# A nanobody against a helical face of archaeal Cas2

A protein helix that mixes small hydrophobic side chains with charged and polar ones poses an awkward problem: a binder must cover the nonpolar patch without stranding the polar groups around it. This site on the archaeal CRISPR-associated endoribonuclease Cas2 is such a surface, and the binder was a 118-residue nanobody. Every structure and binding outcome described here was computed, not measured.

Target sequence: MTYVLISYDISDDKKRNRVAGLLKDHGKRVQYSVFECHLDAKMLNDLAVKLEPFTEGNDSIRIYQICEACLKKTILLGRRESTDEAKFYVV

Starting nanobody: EVQLQASGGGLVQPGGSLRLSCAASGITVSRYAMSWYRQAPGKQREVVATIFSGGGLLYQDSVEGRFTISRDMAKNTVYLQMNSLKPEDTAVYFCNALVYDDGRQDYWGQGTQVTVSS

This is the structural model for those sequences.
């Protein structure tokens, strides 16, 4: 299992929503266009294949594989948790 | 009608090098994610390296820095350069093409045996 951070820069709203919907099946949204996923090698390969068609034109997706030790050194600034639920509890 | 022909396997000493080739017909290698898989005796088939249609690369941790996947568009061929080979690299190696259109579709080549003898 590998921890990955997936960041996307997609200008079209419908295309961006489709990418987000796909990523929700694999991980948790931690920022508007950033997901964290915990995947094995096959799942990461399959997901990358699914995501690549969304990178036409100036749109882009970055997938960062993060070692566990490096992940534990993450600094969270602000009051939001690193989960999609924290993002949806903005009241 | 899609055919993937893997070749270049053989017997090599630890620390040696081999280059595997996957010649494709019926598809264009730049339009698919092309992968090398391997299967050691009694083990499940595992993905070793992938070159995505846009040129992005993904390697299994155990081979990163030693193996290089590449492609030649003119020859419609994908390569796996294997350096610093270890006995644990001994396996049958398979070429794969993967696309998601109206569902997942895999194409597999015949395997080529790689044996690294200690």
């Amino acid at each position: 299992m590998t921890y990955v951070l997936i960041s996307y820069d997609i200008s079209d709203d419908k295309k961006r929503n489709r990418v987000a919907g796909l990523l929700k099946d694999h991980g948790k949204r931690v920022q508007y266009s950033v997901f964290e996923c915990h995947l094995d090698a096959k799942m990461l390969n399959d997901l990358a294949v699914k995501l690549e068609p969304f990178t036409e034109g100036n749109d882009s997706i970055r997938i960062y594989q993060i070692c566990e030790a490096c992940l534990k050194k993450t600094i969270l600034l602000g009051r939001r948790e690193s989960t999609d639920e924290a993002k949806f509890y903005v009241v | 009608e899609v055919q993937l022909q893997a070749s270049g396997g053989g017997l090599v000493q630890p620390g040696g090098s081999l280059r595997l080739s996957c010649a494709a017909s019926g598809i264009t290698v730049s339009r698919y994610a092309m992968s090398w898989y391997r299967q050691a005796p009694g083990k499940q088939r595992e993905v070793v390296a992938t070159i995505f249609s846009g040129g992005g690369l993904l390697y299994q941790d155990s081979v990163e820095g030693r193996f290089t996947i590449s492609r030649d568009m003119a020859k419609n061929t994908v390569y796996l350069q294997m350096n610093s080979l270890k006995p644990e690299d001994t396996a049958v190696y398979f070429c794969n093409a993967l696309v998601y259109d109206d569902g997942r579709q895999d194409y597999w080549g015949q395997g080529t045996q790689v044996t690294v003898s200690s």

Numbering runs sequentially along each chain, without an antibody scheme, and all mutations are in the binder.

In the starting model, CDR2 lay along the helix. Binder L58 met target L44 and N45, binder T50 hydrogen-bonded to that asparagine, and binder F52 covered target A48 and V49. The binder's S53 and G54 hydrogen-bonded to target E52. From CDR3, L98 and Y100 reached the target's V49, and R104 formed a salt bridge with its D46. Each variant was built on the best design so far, called the reference, and compared with it.

## The CDR2 and CDR3 surfaces

The predicted binding call for L58W+L98V+Y100R was a loss. The variant could not be placed reliably on Cas2. It enlarged the side chain over target L44, shortened one beside target V49, and put a positive charge where tyrosine had met target K50. Crowding, lost packing or repulsion could each have contributed.

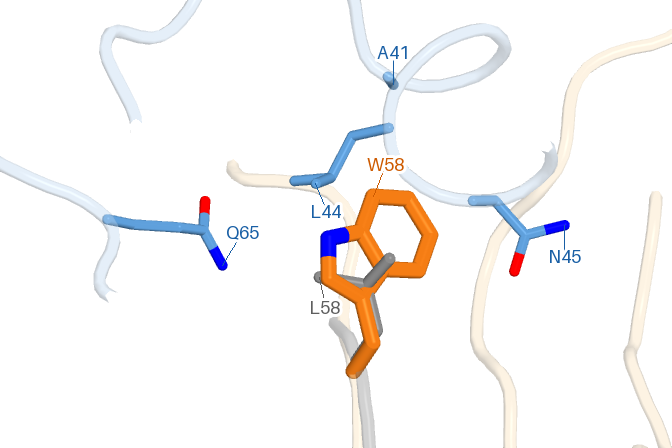
L58W near target A41, L44, N45 and Q65, with the old side chain gray, the new one orange and target residues blue. Here and below, any dashes link polar atoms that lie close in one sampled model; the text goes by what most predictions agree on, which may be fewer bonds.

The modelled outcome of D101R for engagement of the target was an improvement, and it became the reference. Neither residue held a steady contact from this CDR3 position, so contacts do not explain the gain. A positive charge may simply suit a loop near the target's acidic E52 and E56.

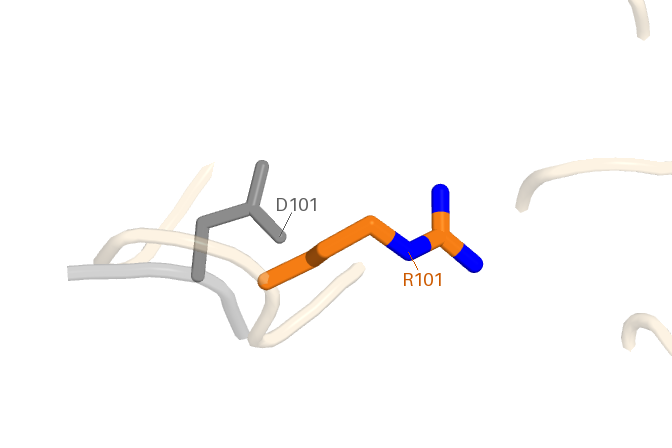
D101R, with the old binder laid onto the new pose and no target residue close enough to draw.

For this binder, S35D+F52L+L58V was predicted to hinder binding severely. No dependable pose emerged. Both CDR2 side chains covering the helix had shrunk, while CDR1 gained a carboxylate where serine had only grazed target N45. Thinner packing and a partly buried charge are both plausible causes.

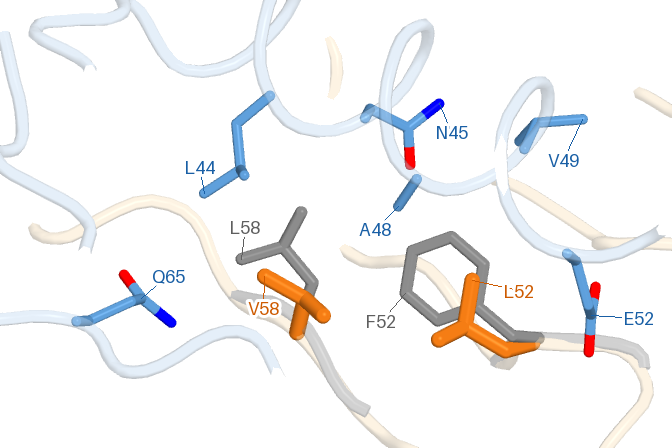
F52L and L58V laid onto the earlier design's pose, near target L44, N45, A48, V49 and E52.

The computed call for S35D+L58M+Y100I was a large loss. Again the placement was uncertain. Methionine and isoleucine preserved hydrophobic character, but the ring against target V49 and K50 was gone. Sharing S35D with the previous variant makes the aspartate suspect, although it was never tested alone.

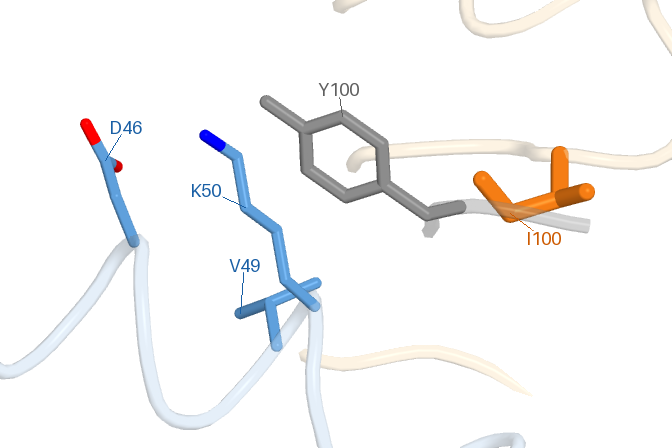
Y100I laid onto the earlier design's pose, beside target D46, V49 and K50.

## CDR1 and CDR3 around target V49

A33F left predicted engagement about the same, and was not kept. Alanine in CDR1 had touched only target V49, whereas phenylalanine also reached A48 and E52. The pose shifted, adding hydrogen bonds from the backbone of binder L57 to target Q65 and from binder D61 to the backbone of target M1. In exchange, binder F52 left target V49, and the backbones of binder S53 and G54 released target E52. Gains and losses apparently cancelled.

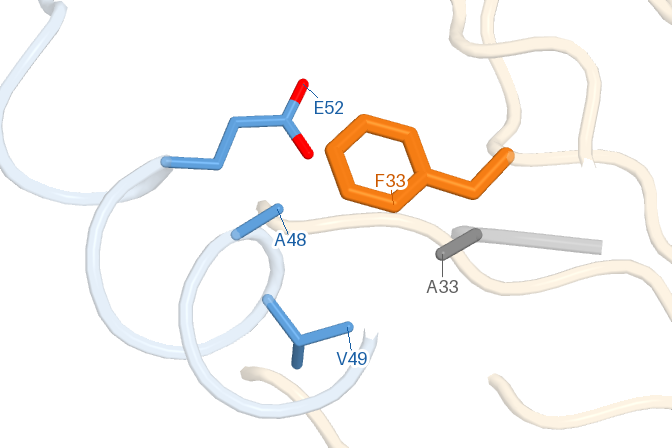
A33F beside target A48, V49 and E52.

For this binder, A33I was expected to hinder binding. The small alanine contact with target V49 gave way to a model with no trustworthy pose. Isoleucine branches close to the backbone and may fit this space less readily than a methyl group or a flat ring.

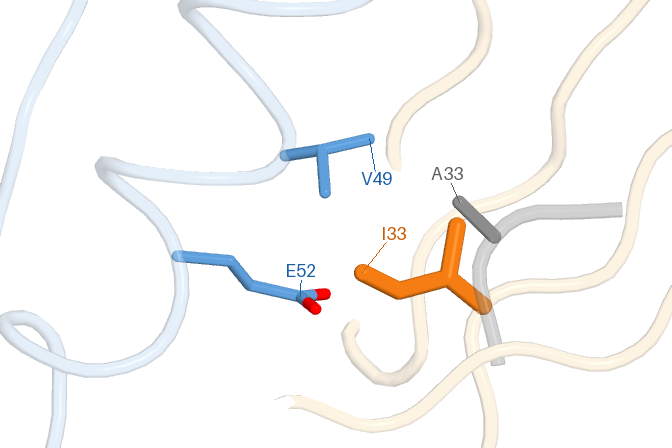
A33I beside target V49 and E52.

The predicted call for V99S was a gain, and it joined D101R in the reference. Both valine and serine merely brushed target V49. The changes were next door: binder Y100 now leaned against target D46 and hydrogen-bonded to it, and binder R101 reached target P53. The smaller, polar residue probably let CDR3 settle differently.

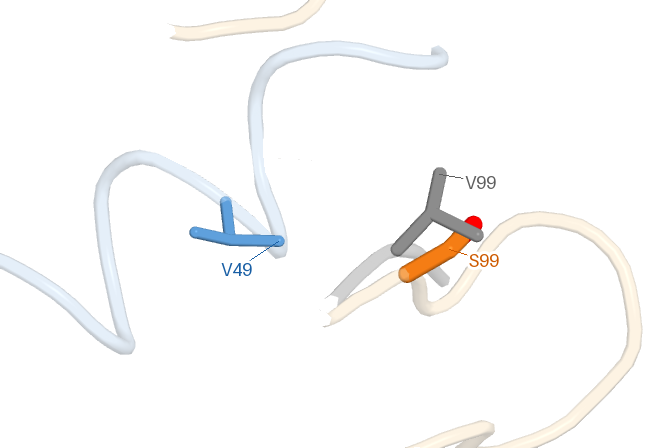
V99S near target V49.

The modelled outcome of A33F+L58I+L98A was a loss. Phenylalanine again spread over target A48, V49 and E52 in a shifted pose. Isoleucine kept target L44 and traded N45 for A41, while alanine gave up the leucine's contact with target V49. The new links to target Q65 and M1 appeared, but binder S53 lost its hydrogen bonds to target E52. The cost cannot be assigned to one mutation.

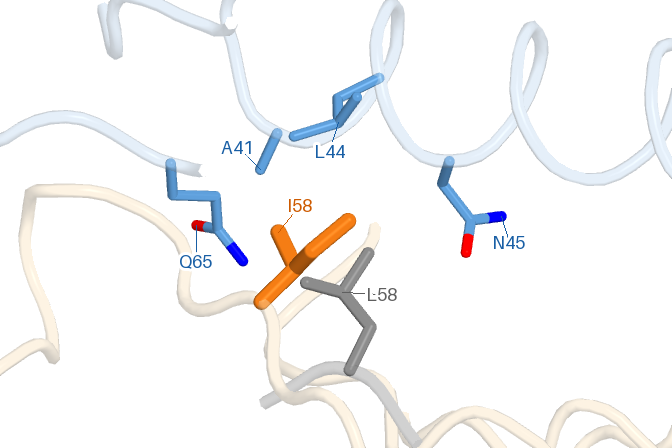
L58I among target A41, L44, N45 and Q65.

For this binder, L98A alone was predicted to be binding-neutral, and the leucine stayed. Alanine scarcely reached target V49, and binder Y100 lost its hydrogen bond to target D46. Binder V47 and F52 picked up contacts with target N45 and E52, respectively, perhaps compensating. The leucine thus looked dispensable in this background.

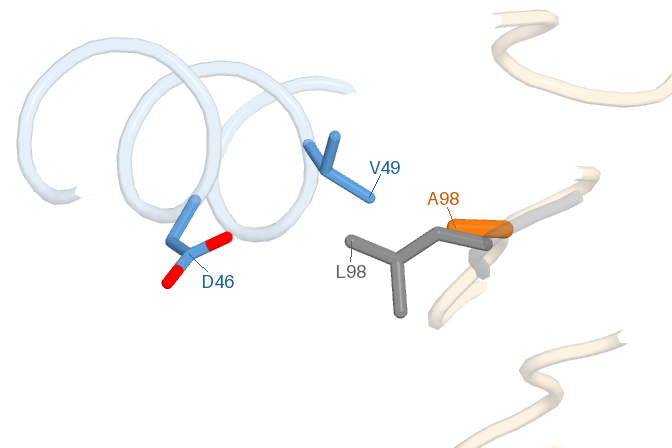
L98A near target D46 and V49.

The computed call for A33F, now on the reference carrying V99S, was a large loss. As before, the ring covered target A48, V49 and E52, the pose moved, binder F52 lost the valine, and the CDR2 backbone lost the glutamate. The contacts do little to explain why a neutral exchange had become costly. Possibly the shift conflicted with the CDR3 arrangement favored by S99.

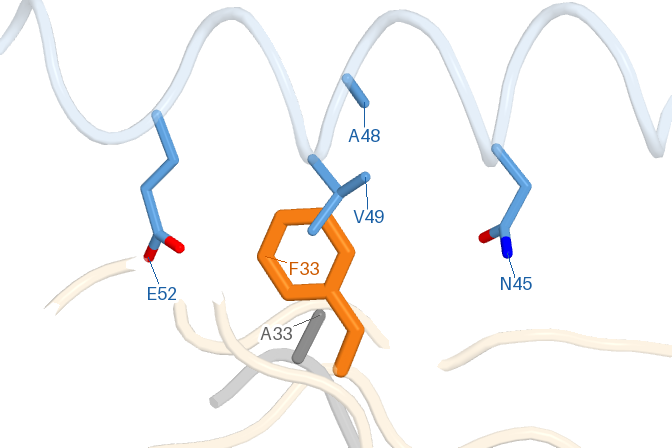
A33F beside target N45, A48, V49 and E52.

## CDR2 and CDR3 around target E52 and P53

F52Y+S53T+R101Y made no appreciable difference to predicted engagement, and was not adopted. Binder Y52 retained the ring's packing and added a hydrogen bond to target N45, while binder T53 preserved the bonds to target E52. Binder Y101 rested on target E52 and P53 but gave up the arginine's salt bridge to target E56. Binder G54 and L58 also lost contacts, so the additions seem only to have offset the losses.

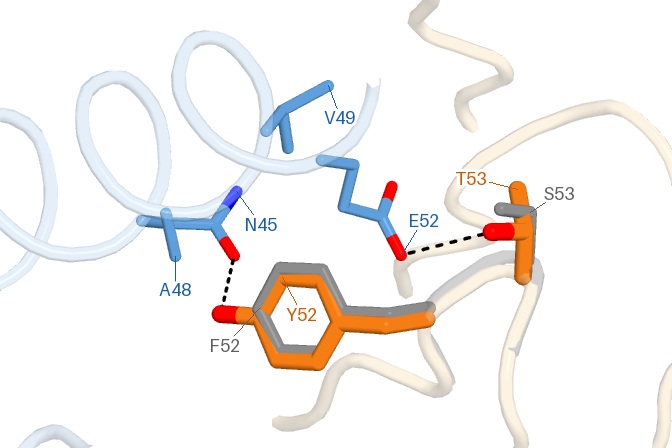
F52Y and S53T beside target N45, A48, V49 and E52.

For this binder, F52V was predicted to hinder binding. Valine touched target E52 but no longer covered A48 and V49, and binder L58 came away from target L44 and N45. Removing the ring with nothing to replace it probably left the helix's hydrophobic center poorly covered.

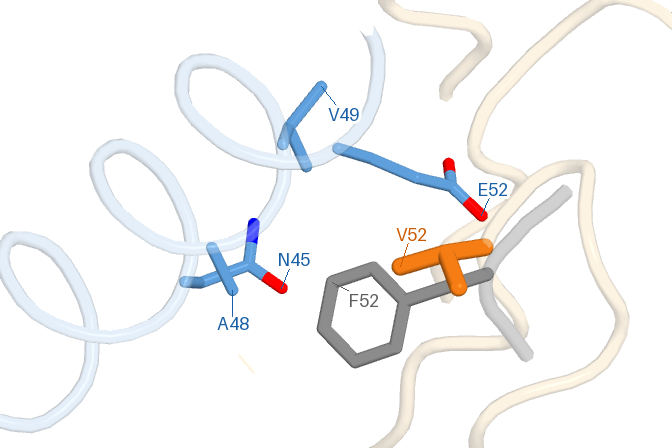
F52V near target N45, A48, V49 and E52.

The modelled call for S53P+Y100M+R101D was a large loss. The complex had no convincing arrangement. Proline lacks the hydroxyl and backbone NH that serine could offer target E52, and methionine cannot reproduce the tyrosine's bond to target D46. Aspartate also put a negative charge where arginine had paired with target E56. Any of these could have mattered.

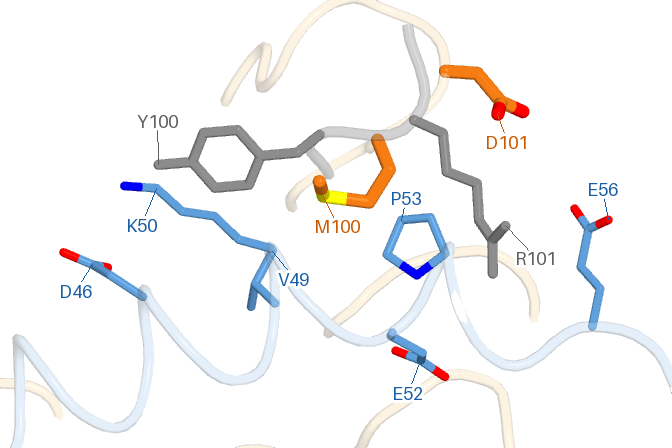
Y100M and R101D near target D46, V49, K50, E52, P53 and E56.

The predicted outcome of Y100D for engagement was a loss. Tyrosine had lain across target D46, V49 and K50, whereas aspartate made only glancing contact with V49, K50 and P53. No salt bridge to the lysine formed. The position appears to need a broad packing surface more than a complementary charge.

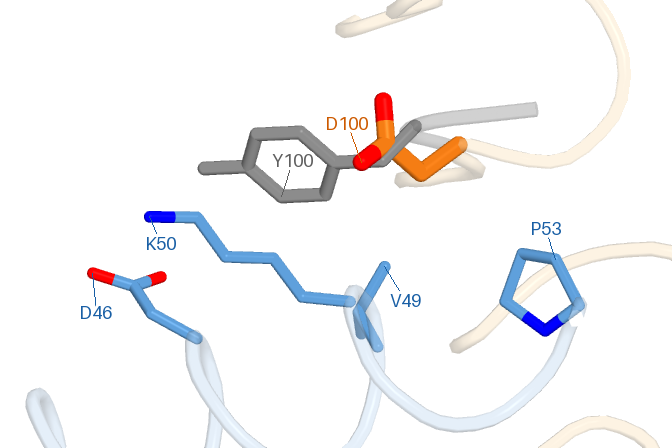
Y100D near target D46, V49, K50 and P53.

## The CDR loops along the helix

For this binder, A33F+F52V+L58I was predicted to help binding, and all three mutations entered the reference. Binder F33 covered target A48, V49 and E52, binder V52 withdrew from the interface, and binder I58 spanned target A41, L44 and N45. The links to target Q65 and M1 formed, while the CDR2 backbone bonds to target E52 and the bond from binder Y100 to target D46 disappeared.

A33F and F52V had each been unfavorable alone on the same reference. A likely reading is that rings at binder positions 33 and 52 compete for one patch, so shrinking one accommodates the other. The share due to L58I was not isolated.

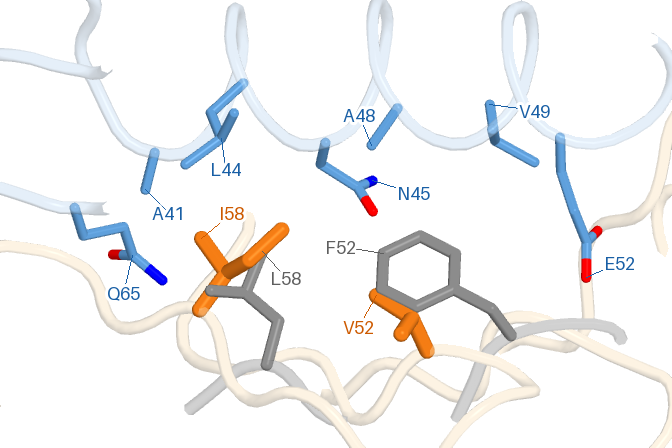
L58I and F52V along target A41, L44, N45, A48, V49, E52 and Q65.

The computed call for F33H was a large loss. Histidine kept contact with target A48 and V49 and hydrogen-bonded to target E52, and binder S35 gained a bond to target N45. However, binder R101 lost target P53 and its hydrogen bonds to target T55 and the E52 backbone. The polar ring may have disturbed the arginine's seat around the glutamate.

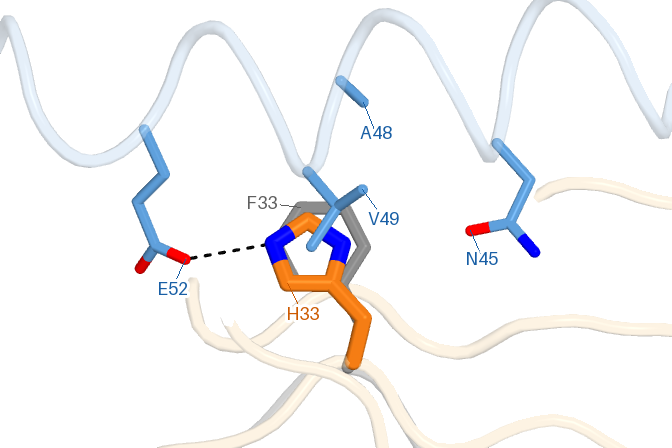
F33H beside target N45, A48, V49 and E52.

The modelled outcome of S35T+L57G+Y100F was a large loss. Threonine gained a hydrogen bond to target N45, and glycine kept the backbone bond to target Q65. Phenylalanine held target V49 but lost the tyrosine's contacts with K50 and P53. That reduced coverage may have been responsible, as may a more flexible CDR2 or the extra bulk at binder position 35.

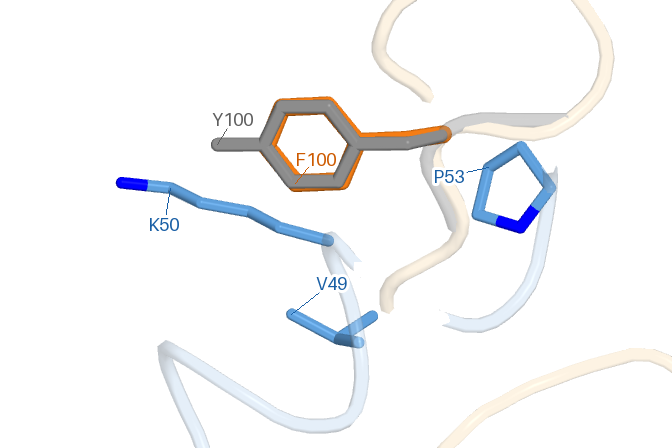
Y100F near target V49, K50 and P53.

For this binder, F33Y was predicted to hinder binding severely. Tyrosine retained the phenylalanine's packing and added hydrogen bonds to target E52 and the backbone of target A48, while binder S35 again bonded to target N45. Yet binder R101 lost target P53 and the E52 backbone. As with histidine, new polar contacts apparently did not repay disruption of the arginine.

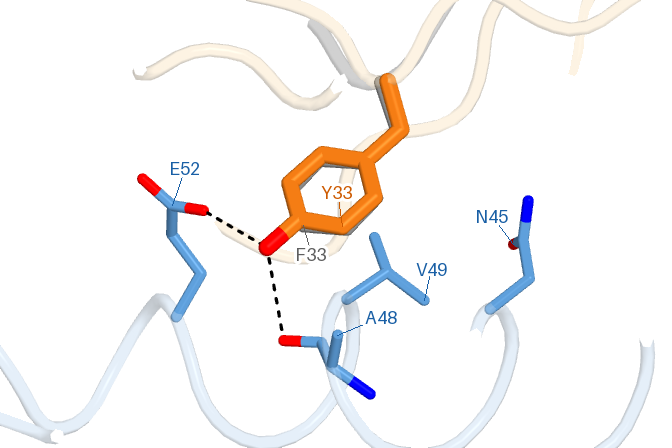
F33Y beside target N45, A48, V49 and E52.

## What this face of Cas2 asks of a binder

The best design carried A33F+F52V+L58I+V99S+D101R. Its predicted binding was far better than the starting nanobody's, and its interface was modelled with confidence.

Final nanobody: EVQLQASGGGLVQPGGSLRLSCAASGITVSRYFMSWYRQAPGKQREVVATIVSGGGLIYQDSVEGRFTISRDMAKNTVYLQMNSLKPEDTAVYFCNALSYRDGRQDYWGQGTQVTVSS

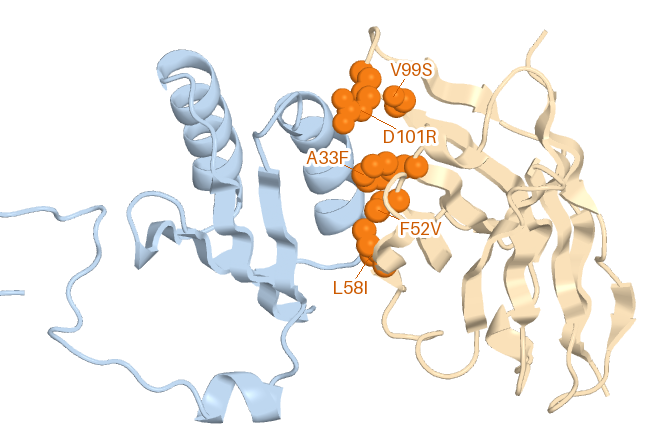
The whole final complex, with the target pale blue, the binder pale orange and side chains that differ from the start as orange spheres.

The predictions favor a single aromatic ring over target A48 and V49, best supplied here by binder F33 with a small valine at position 52. They favor aliphatic side chains at binder 47 and 58 over the target's A41 end of the helix, and tyrosine at binder 100 across target V49, K50 and P53. In CDR3, they also favor serine at 99 and arginine at 101, which in the final model formed a salt bridge with target E52 and reached P53 and T55. Binder T50, S53, L57 and D61 supplied hydrogen bonds to target N45, E52, Q65 and M1, respectively.

The models argue against leaving the hydrophobic center without a ring, crowding it with two, replacing binder F33 with a polar ring, or putting aspartate at binder 100. Every variant that altered binder S35 also fared much worse, though always alongside other mutations. Extra hydrogen bonds alone were a poor guide to predicted binding, and the positions around the central patch are best varied together.